Variants of a minibinder against a STAS domain-containing protein

The starting design was a 63-residue helical minibinder that laid its first and third helices across the strands and adjoining loops of a STAS domain-containing protein. All structures and binding outcomes here were predictions, and none was checked by experiment.

Target sequence, possibly one domain of the protein: MALQITYSAGVYEINGMLISKNGNTLKSHIEALMECSKGIVLSLNKVLEIDGEAVKSIMSLYEKARRNDKMFYIIGMKNKKVSEKFSSLNLNDILL

Starting binder: MSTFEELLIAFIERAGFEVTEEVRKAVKRFVESVTAEEFFEAMRKAEKSKSNMRKFIEEIIKQ

Co-folded model of the target and the binder:
Amino acid sequence: MALQITYSAGVYEINGMLISKNGNTLKSHIEALMECSKGIVLSLNKVLEIDGEAVKSIMSLYEKARRNDKMFYIIGMKNKKVSEKFSSLNLNDILL
Amino acid sequence: MSTFEELLIAFIERAGFEVTEEVRKAVKRFVESVTAEEFFEAMRKAEKSKSNMRKFIEEIIKQ
Repeated sequence: MALQITYSAGVYEINGMLISKNGNTLKSHIEALMECSKGIVLSLNKVLEIDGEAVKSIMSLYEKARRNDKMFYIIGMKNKKVSEKFSSLNLNDILL
Repeated sequence: MSTFEELLIAFIERAGFEVTEEVRKAVKRFVESVTAEEFFEAMRKAEKSKSNMRKFIEEIIKQ
């Protein structure tokens, strides 16, 4: 399953496999979008698999957003694979 | 429920408020009344302090 990003009603929804192989693609895409908006809402609720490298790529985006005074929210607490991965890296307070 | 609704509900819950059906309806009304840009601006102001966040939530719930 490839990585798919869809936009609906102000939210960027991630579908499929979010792994190290495609984390840089997500990062580059979101970085470009961040330049054009006051904020990004990234939903990981439909992600099927996630690894630690992908979480680190997302955290790089989070830190960049903070440096550039952009709002950046990550939703995925209801997705057990996502919440367990964020928790294992002590990042559960970032995930909504 | 939309993702902006989920986001706001998460903040309400973390702030210690009970998330009742009345709260959910109030959140839906608020989210439907604003653009994405307006939503982000409201959140930016609310996140400046815990007091700002609580006041923001209380105003939404009161609606």

On binder helix 1, T3 rested on target V11, F4 on target G10 and V41, and L7 on target Y73, I75 and L96, while F11 also touched target Y73 and L96. Binder E6 made polar contacts with target N45 and K78, and binder R14 reached target L95 and L96. On helix 3, F40 lay against target K38 through V41, M71 and Y73. Around it, binder E37 and E41 met target K38, binder R44 met target D69 and M71, and binder M43 and E47 met target Y73. Each mutant was compared with the working design, the best one up to that point. Changes always refer to the binder.

The first mutant, R44K, was predicted to be neutral and was not kept. Lysine reproduced arginine's salt bridge to target D69 and its packing against target M71, so either long, positive side chain appeared to serve.

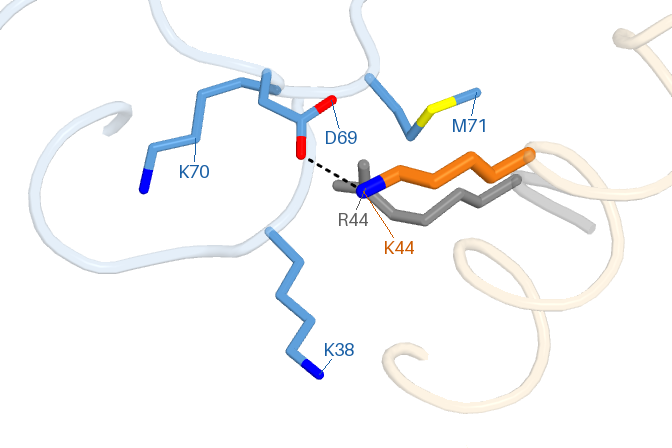
R44K beside target K38, D69, K70 and M71, with the old side chain in gray, the new one in orange and target residues in blue. Here and below, any dashes link polar atoms that lie close in one sampled model; the text goes by what most predictions agree on, which may be fewer bonds.

E21P left the modelled interface about as good as before. Neither glutamate nor proline at this helix 2 position had a lasting contact with the target. Binder R14 stopped packing against target L96, at no evident cost. E21 stayed.

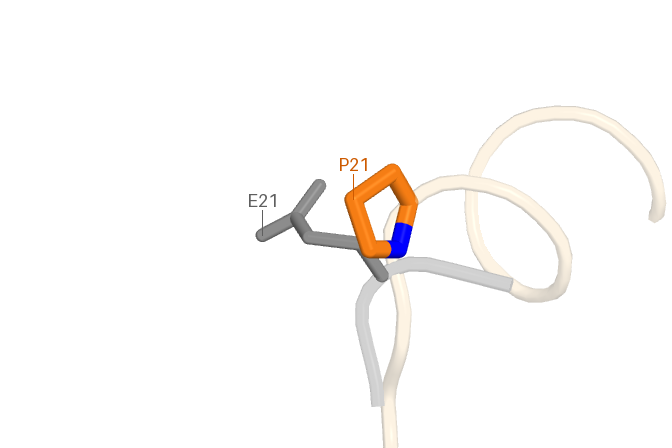
E21P, with no target residue near enough to be drawn.

F4A was predicted to impair binding and was dropped. Phenylalanine had covered target G10 and V41, and a methyl group probably could not fill that space. The mutant could not be placed reliably on the target, however, so there were no new contacts to check this against.

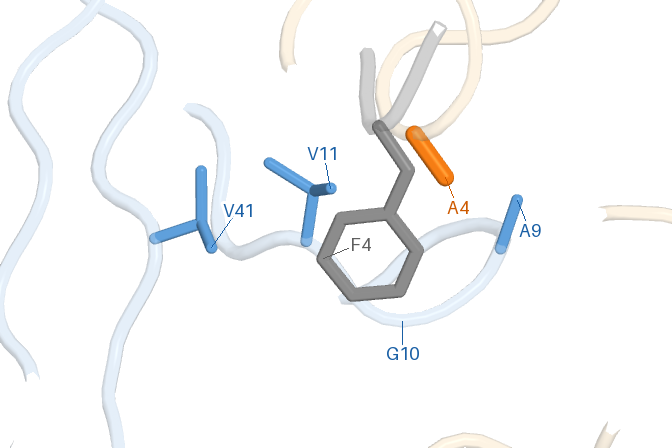
F4A beside target A9, G10, V11 and V41.

With L7V, the modelled interface improved greatly. Valine kept leucine's contacts with target Y73, I75 and L96 and added target V41. Nearby, binder T3 gained target V41 and binder E6 gained target I75, although binder F4 lost target G10 and binder R14 lost target L96. The shorter, branched side chain may have let helix 1 settle more snugly on the hydrophobic strands. This mutant became the working design.

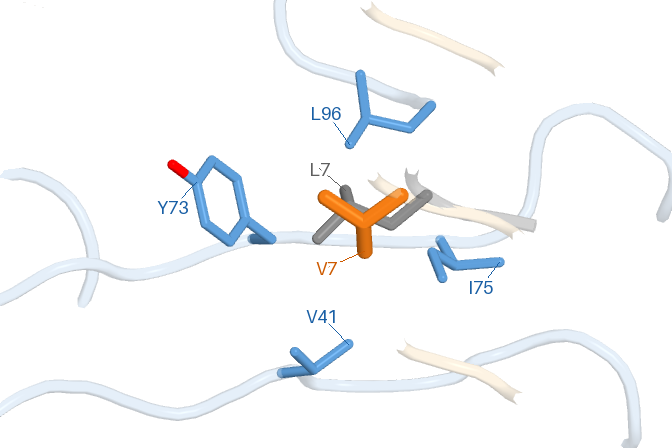
L7V among target V41, Y73, I75 and L96.

The F40Y mutant was expected to be a weaker binder and was set aside. Tyrosine preserved the ring's packing and added hydrogen bonds to the backbone of target G10 and V41, while binder F4 lost target V11. The new bonds may not have repaid the cost of taking a hydroxyl out of water and fitting it into a close-packed site.

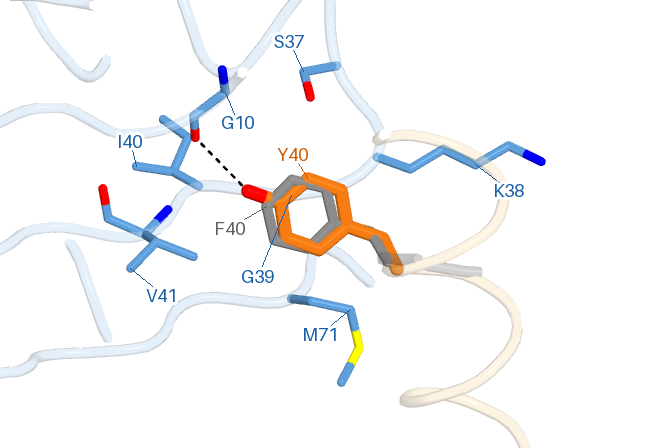
F40Y beside target G10, S37 through V41, and M71.

E47T made no appreciable difference to predicted binding, and E47 was retained. Glutamate had lain against target M71 and Y73 and hydrogen-bonded to the latter, whereas threonine only grazed target M71. That hydrogen bond therefore seemed dispensable.

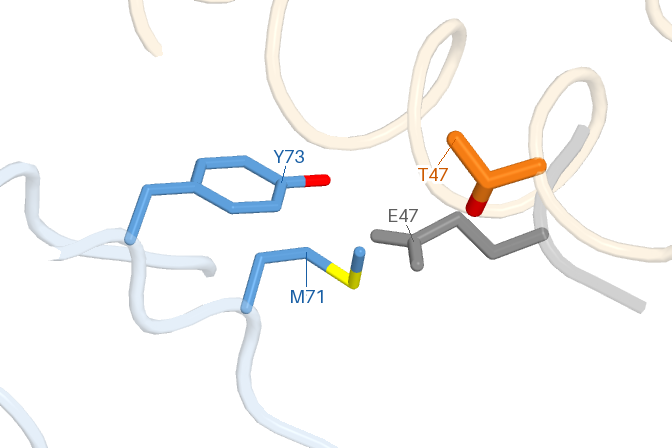
E47T near target M71 and Y73.

T3P was predicted to be beneficial and was carried forward. Threonine had touched target V11 and V41, and proline touched only V11, so the contacts did not explain the gain. Proline often suits the first turn of a helix and may have steadied the start of helix 1.

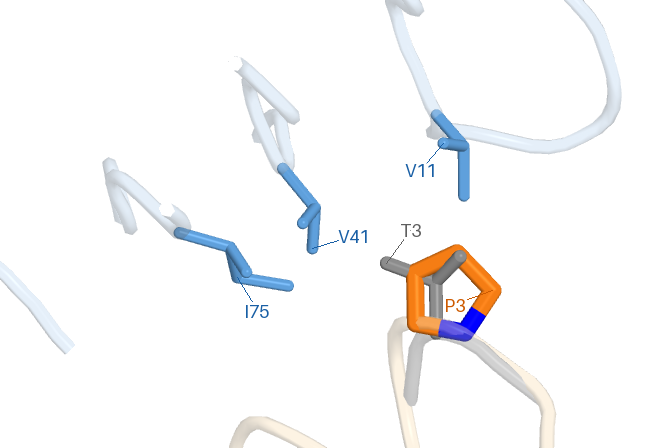
T3P near target V11, V41 and I75.

F11K was predicted to improve binding and joined the working design. Phenylalanine had by then been touching only target Y73, but lysine lay against both Y73 and L96. Binder R14 regained target L96, and binder E37 gained packing with target S37 and a hydrogen bond to the backbone of target K38. Lysine formed no salt bridge. Its flexible carbon chain plausibly supplied the packing while its charged tip stayed in water.

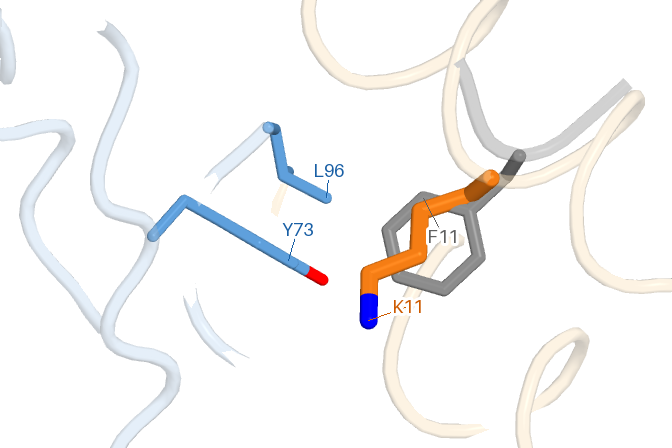
F11K beside target Y73 and L96.

With M43V, the modelled interface deteriorated, so methionine stayed. Both residues touched target Y73, but in the mutant binder E37 lost target S37 and binder F40 lost target K38. Valine is shorter and less favorable in a helix, and here it may have disturbed the seating of helix 3.

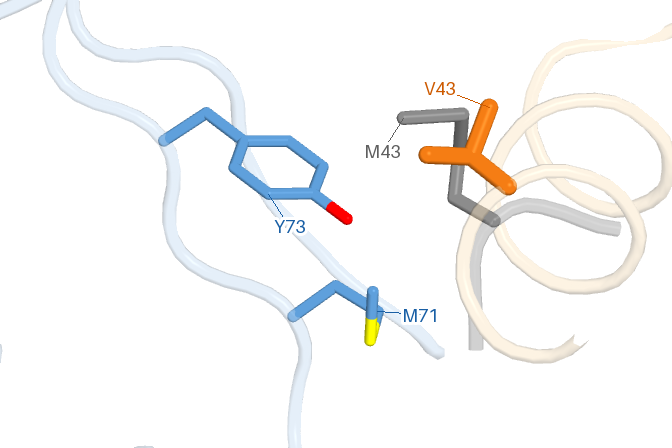
M43V beside target M71 and Y73.

E6F was predicted to be neutral and was not adopted. Phenylalanine kept the contact with target I75 and traded glutamate's hydrogen bond to target N45 for packing against target L96. The polar loss and hydrophobic gain may have roughly cancelled.

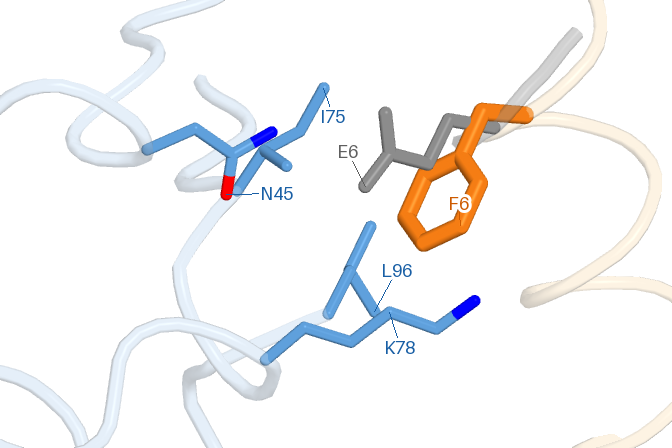
E6F near target N45, I75, K78 and L96.

The R44L mutant was expected to bind about as well as the working design, which kept R44. Arginine in this background was only resting on target M71, and leucine did the same, suggesting that the charge was not essential. Elsewhere, binder E47 gained target M71 and binder F40 lost target Y73.

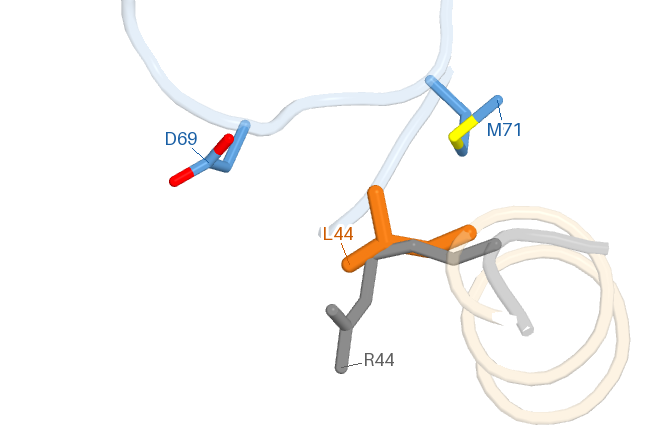
R44L beside target D69 and M71.

A10Y was predicted to be deleterious and was discarded. Like alanine, tyrosine touched only target L96, but binder E6 lost its hydrogen bond to target N45 and binder R14 came away from target L96. The large ring probably crowded these neighbors, each a helical turn away.

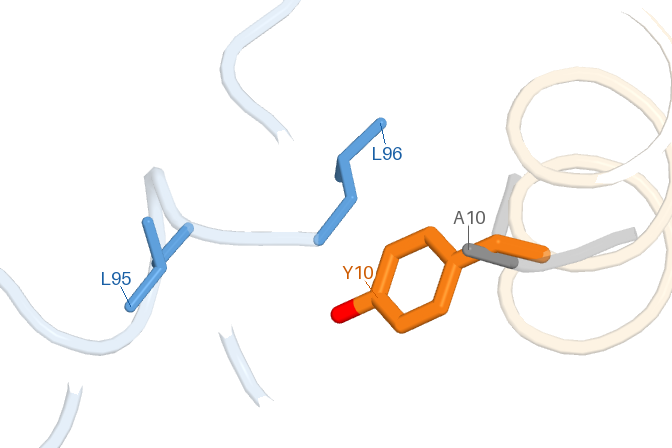
A10Y beside target L95 and L96.

F40W made the modelled interface deteriorate sharply and was rejected. Tryptophan touched the same target residues as phenylalanine. However, binder F4 lost target G10, and binder E37 lost both target S37 and its hydrogen bond to the target K38 backbone, though binder E47 gained target M71. The larger ring seemed to fit only at the expense of surrounding contacts.

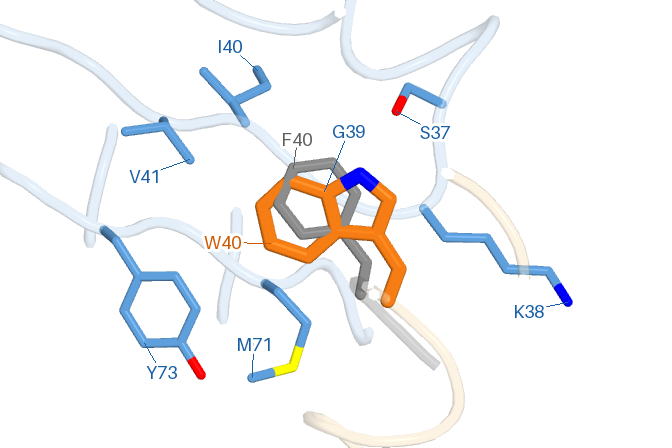
F40W beside target S37 through V41, M71 and Y73.

R44K, tried on the updated working design, was again predicted to be neutral and was not kept. Lysine retained the packing against target M71 and added a salt bridge to target D69, while binder E37 lost target S37. Together with the leucine result, this suggested that the salt bridge contributed little.

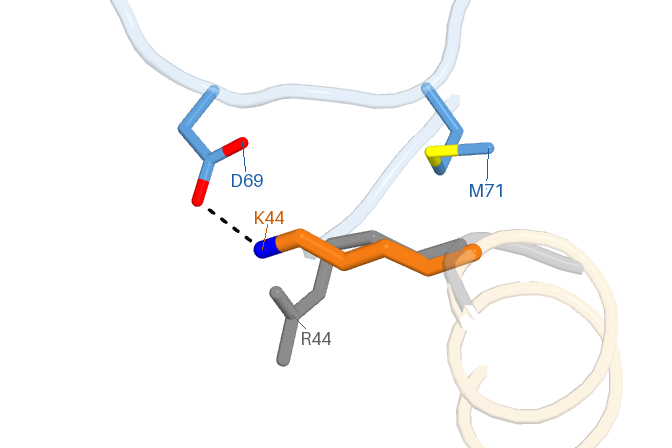
R44K beside target D69 and M71.

F40Y, repeated in this background, was once more predicted to impair binding, and F40 remained. The ring kept its packing partners, and tyrosine added a hydrogen bond to the backbone of target V41. Binder E37 switched from packing against target S37 to hydrogen-bonding with it. As before, the extra bonding apparently did not offset the cost of accommodating the hydroxyl.

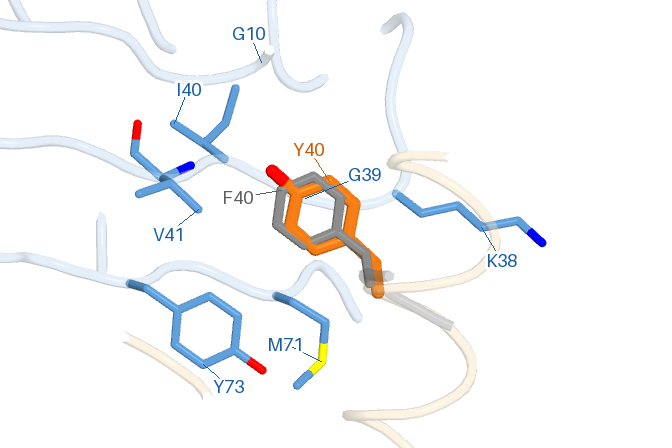
F40Y beside target G10, K38 through V41, M71 and Y73.

The F4K mutant was expected to be a stronger binder and became the working design. Lysine gave up phenylalanine's contacts with target G10 and V41, kept target V11, and hydrogen-bonded to the backbone of target A9. Binder P3, A36 and F40 gained target I75, A9 and G10, respectively. Set beside F4A, this suggested that the position needed enough length to reach the target loop, but not an aromatic ring.

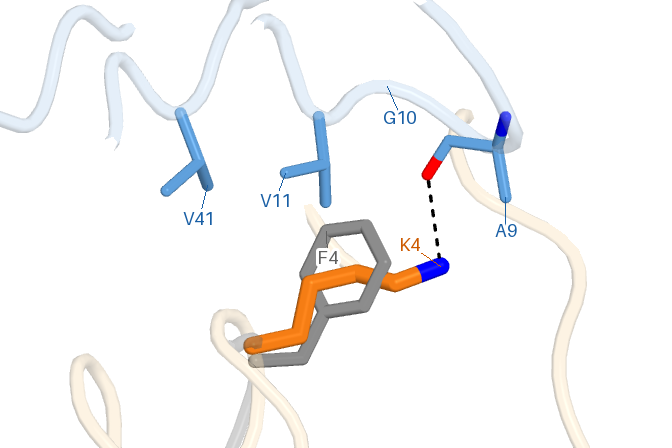
F4K beside target A9, G10, V11 and V41.

F40W, now made alongside binder K4, was predicted to be strongly deleterious and was dropped. Tryptophan left target K38, G39, I40 and M71, kept target G10, V41 and Y73, and picked up target V11 and a hydrogen bond to the target A9 backbone. Binder K4 lost those same contacts with A9 and V11, and binder P3 lost target I75. New contacts from binder E6, V7 and R44 to target K78, I75 and K38, respectively, did not compensate. The bulkier ring appeared to push the binder into a different pose.

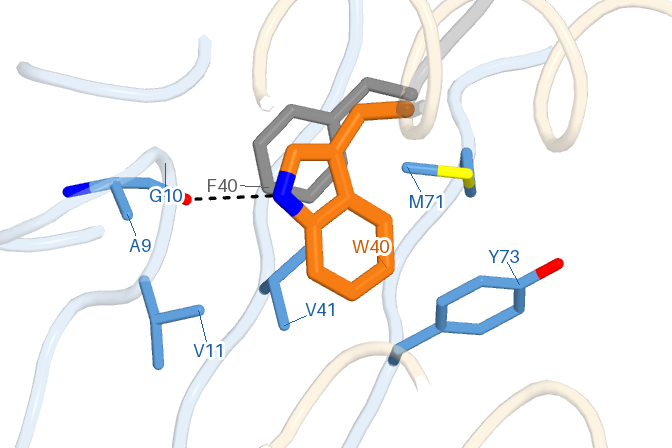
F40W beside target A9, G10, V11, V41, M71 and Y73, with the old binder laid onto the new pose.

The best design overall carried T3P, F4K, L7V and F11K. Its interface was modelled with confidence, and it was expected to be a much stronger binder than the start.

Final binder: MSPKEEVLIAKIERAGFEVTEEVRKAVKRFVESVTAEEFFEAMRKAEKSKSNMRKFIEEIIKQ

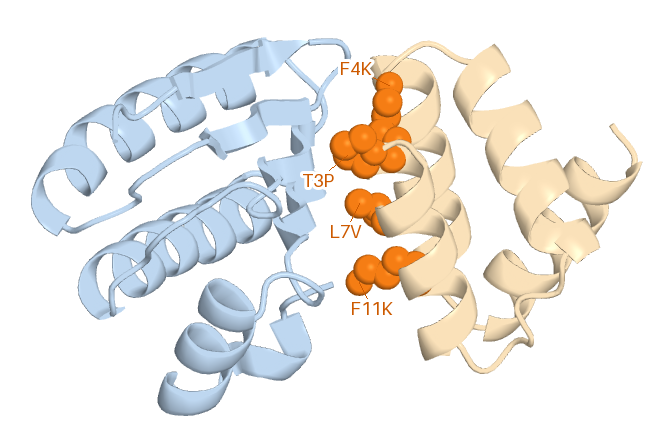
The whole final complex, with the target in pale blue, the binder in pale orange and side chains that differ from the start as orange spheres.

The predictions favored a binder that covered target V41, M71, Y73, I75 and L96 with closely fitting side chains. On binder helix 3, that meant phenylalanine at position 40, supported by methionine at 43. On helix 1, it meant compact valine at 7, which gave the largest predicted gain, small alanine at 10 and proline at 3. Lysine was preferred to phenylalanine at binder positions 4 and 11, where a long, flexible chain could pack against the target and, at 4, hydrogen-bond to its backbone. Binder positions 6, 21, 44 and 47 tolerated the changes tried without benefiting from them. The predictions argued against alanine at 4, a large ring at 10, valine at 43, and tyrosine or especially tryptophan at 40, even when those rings brought new hydrogen bonds.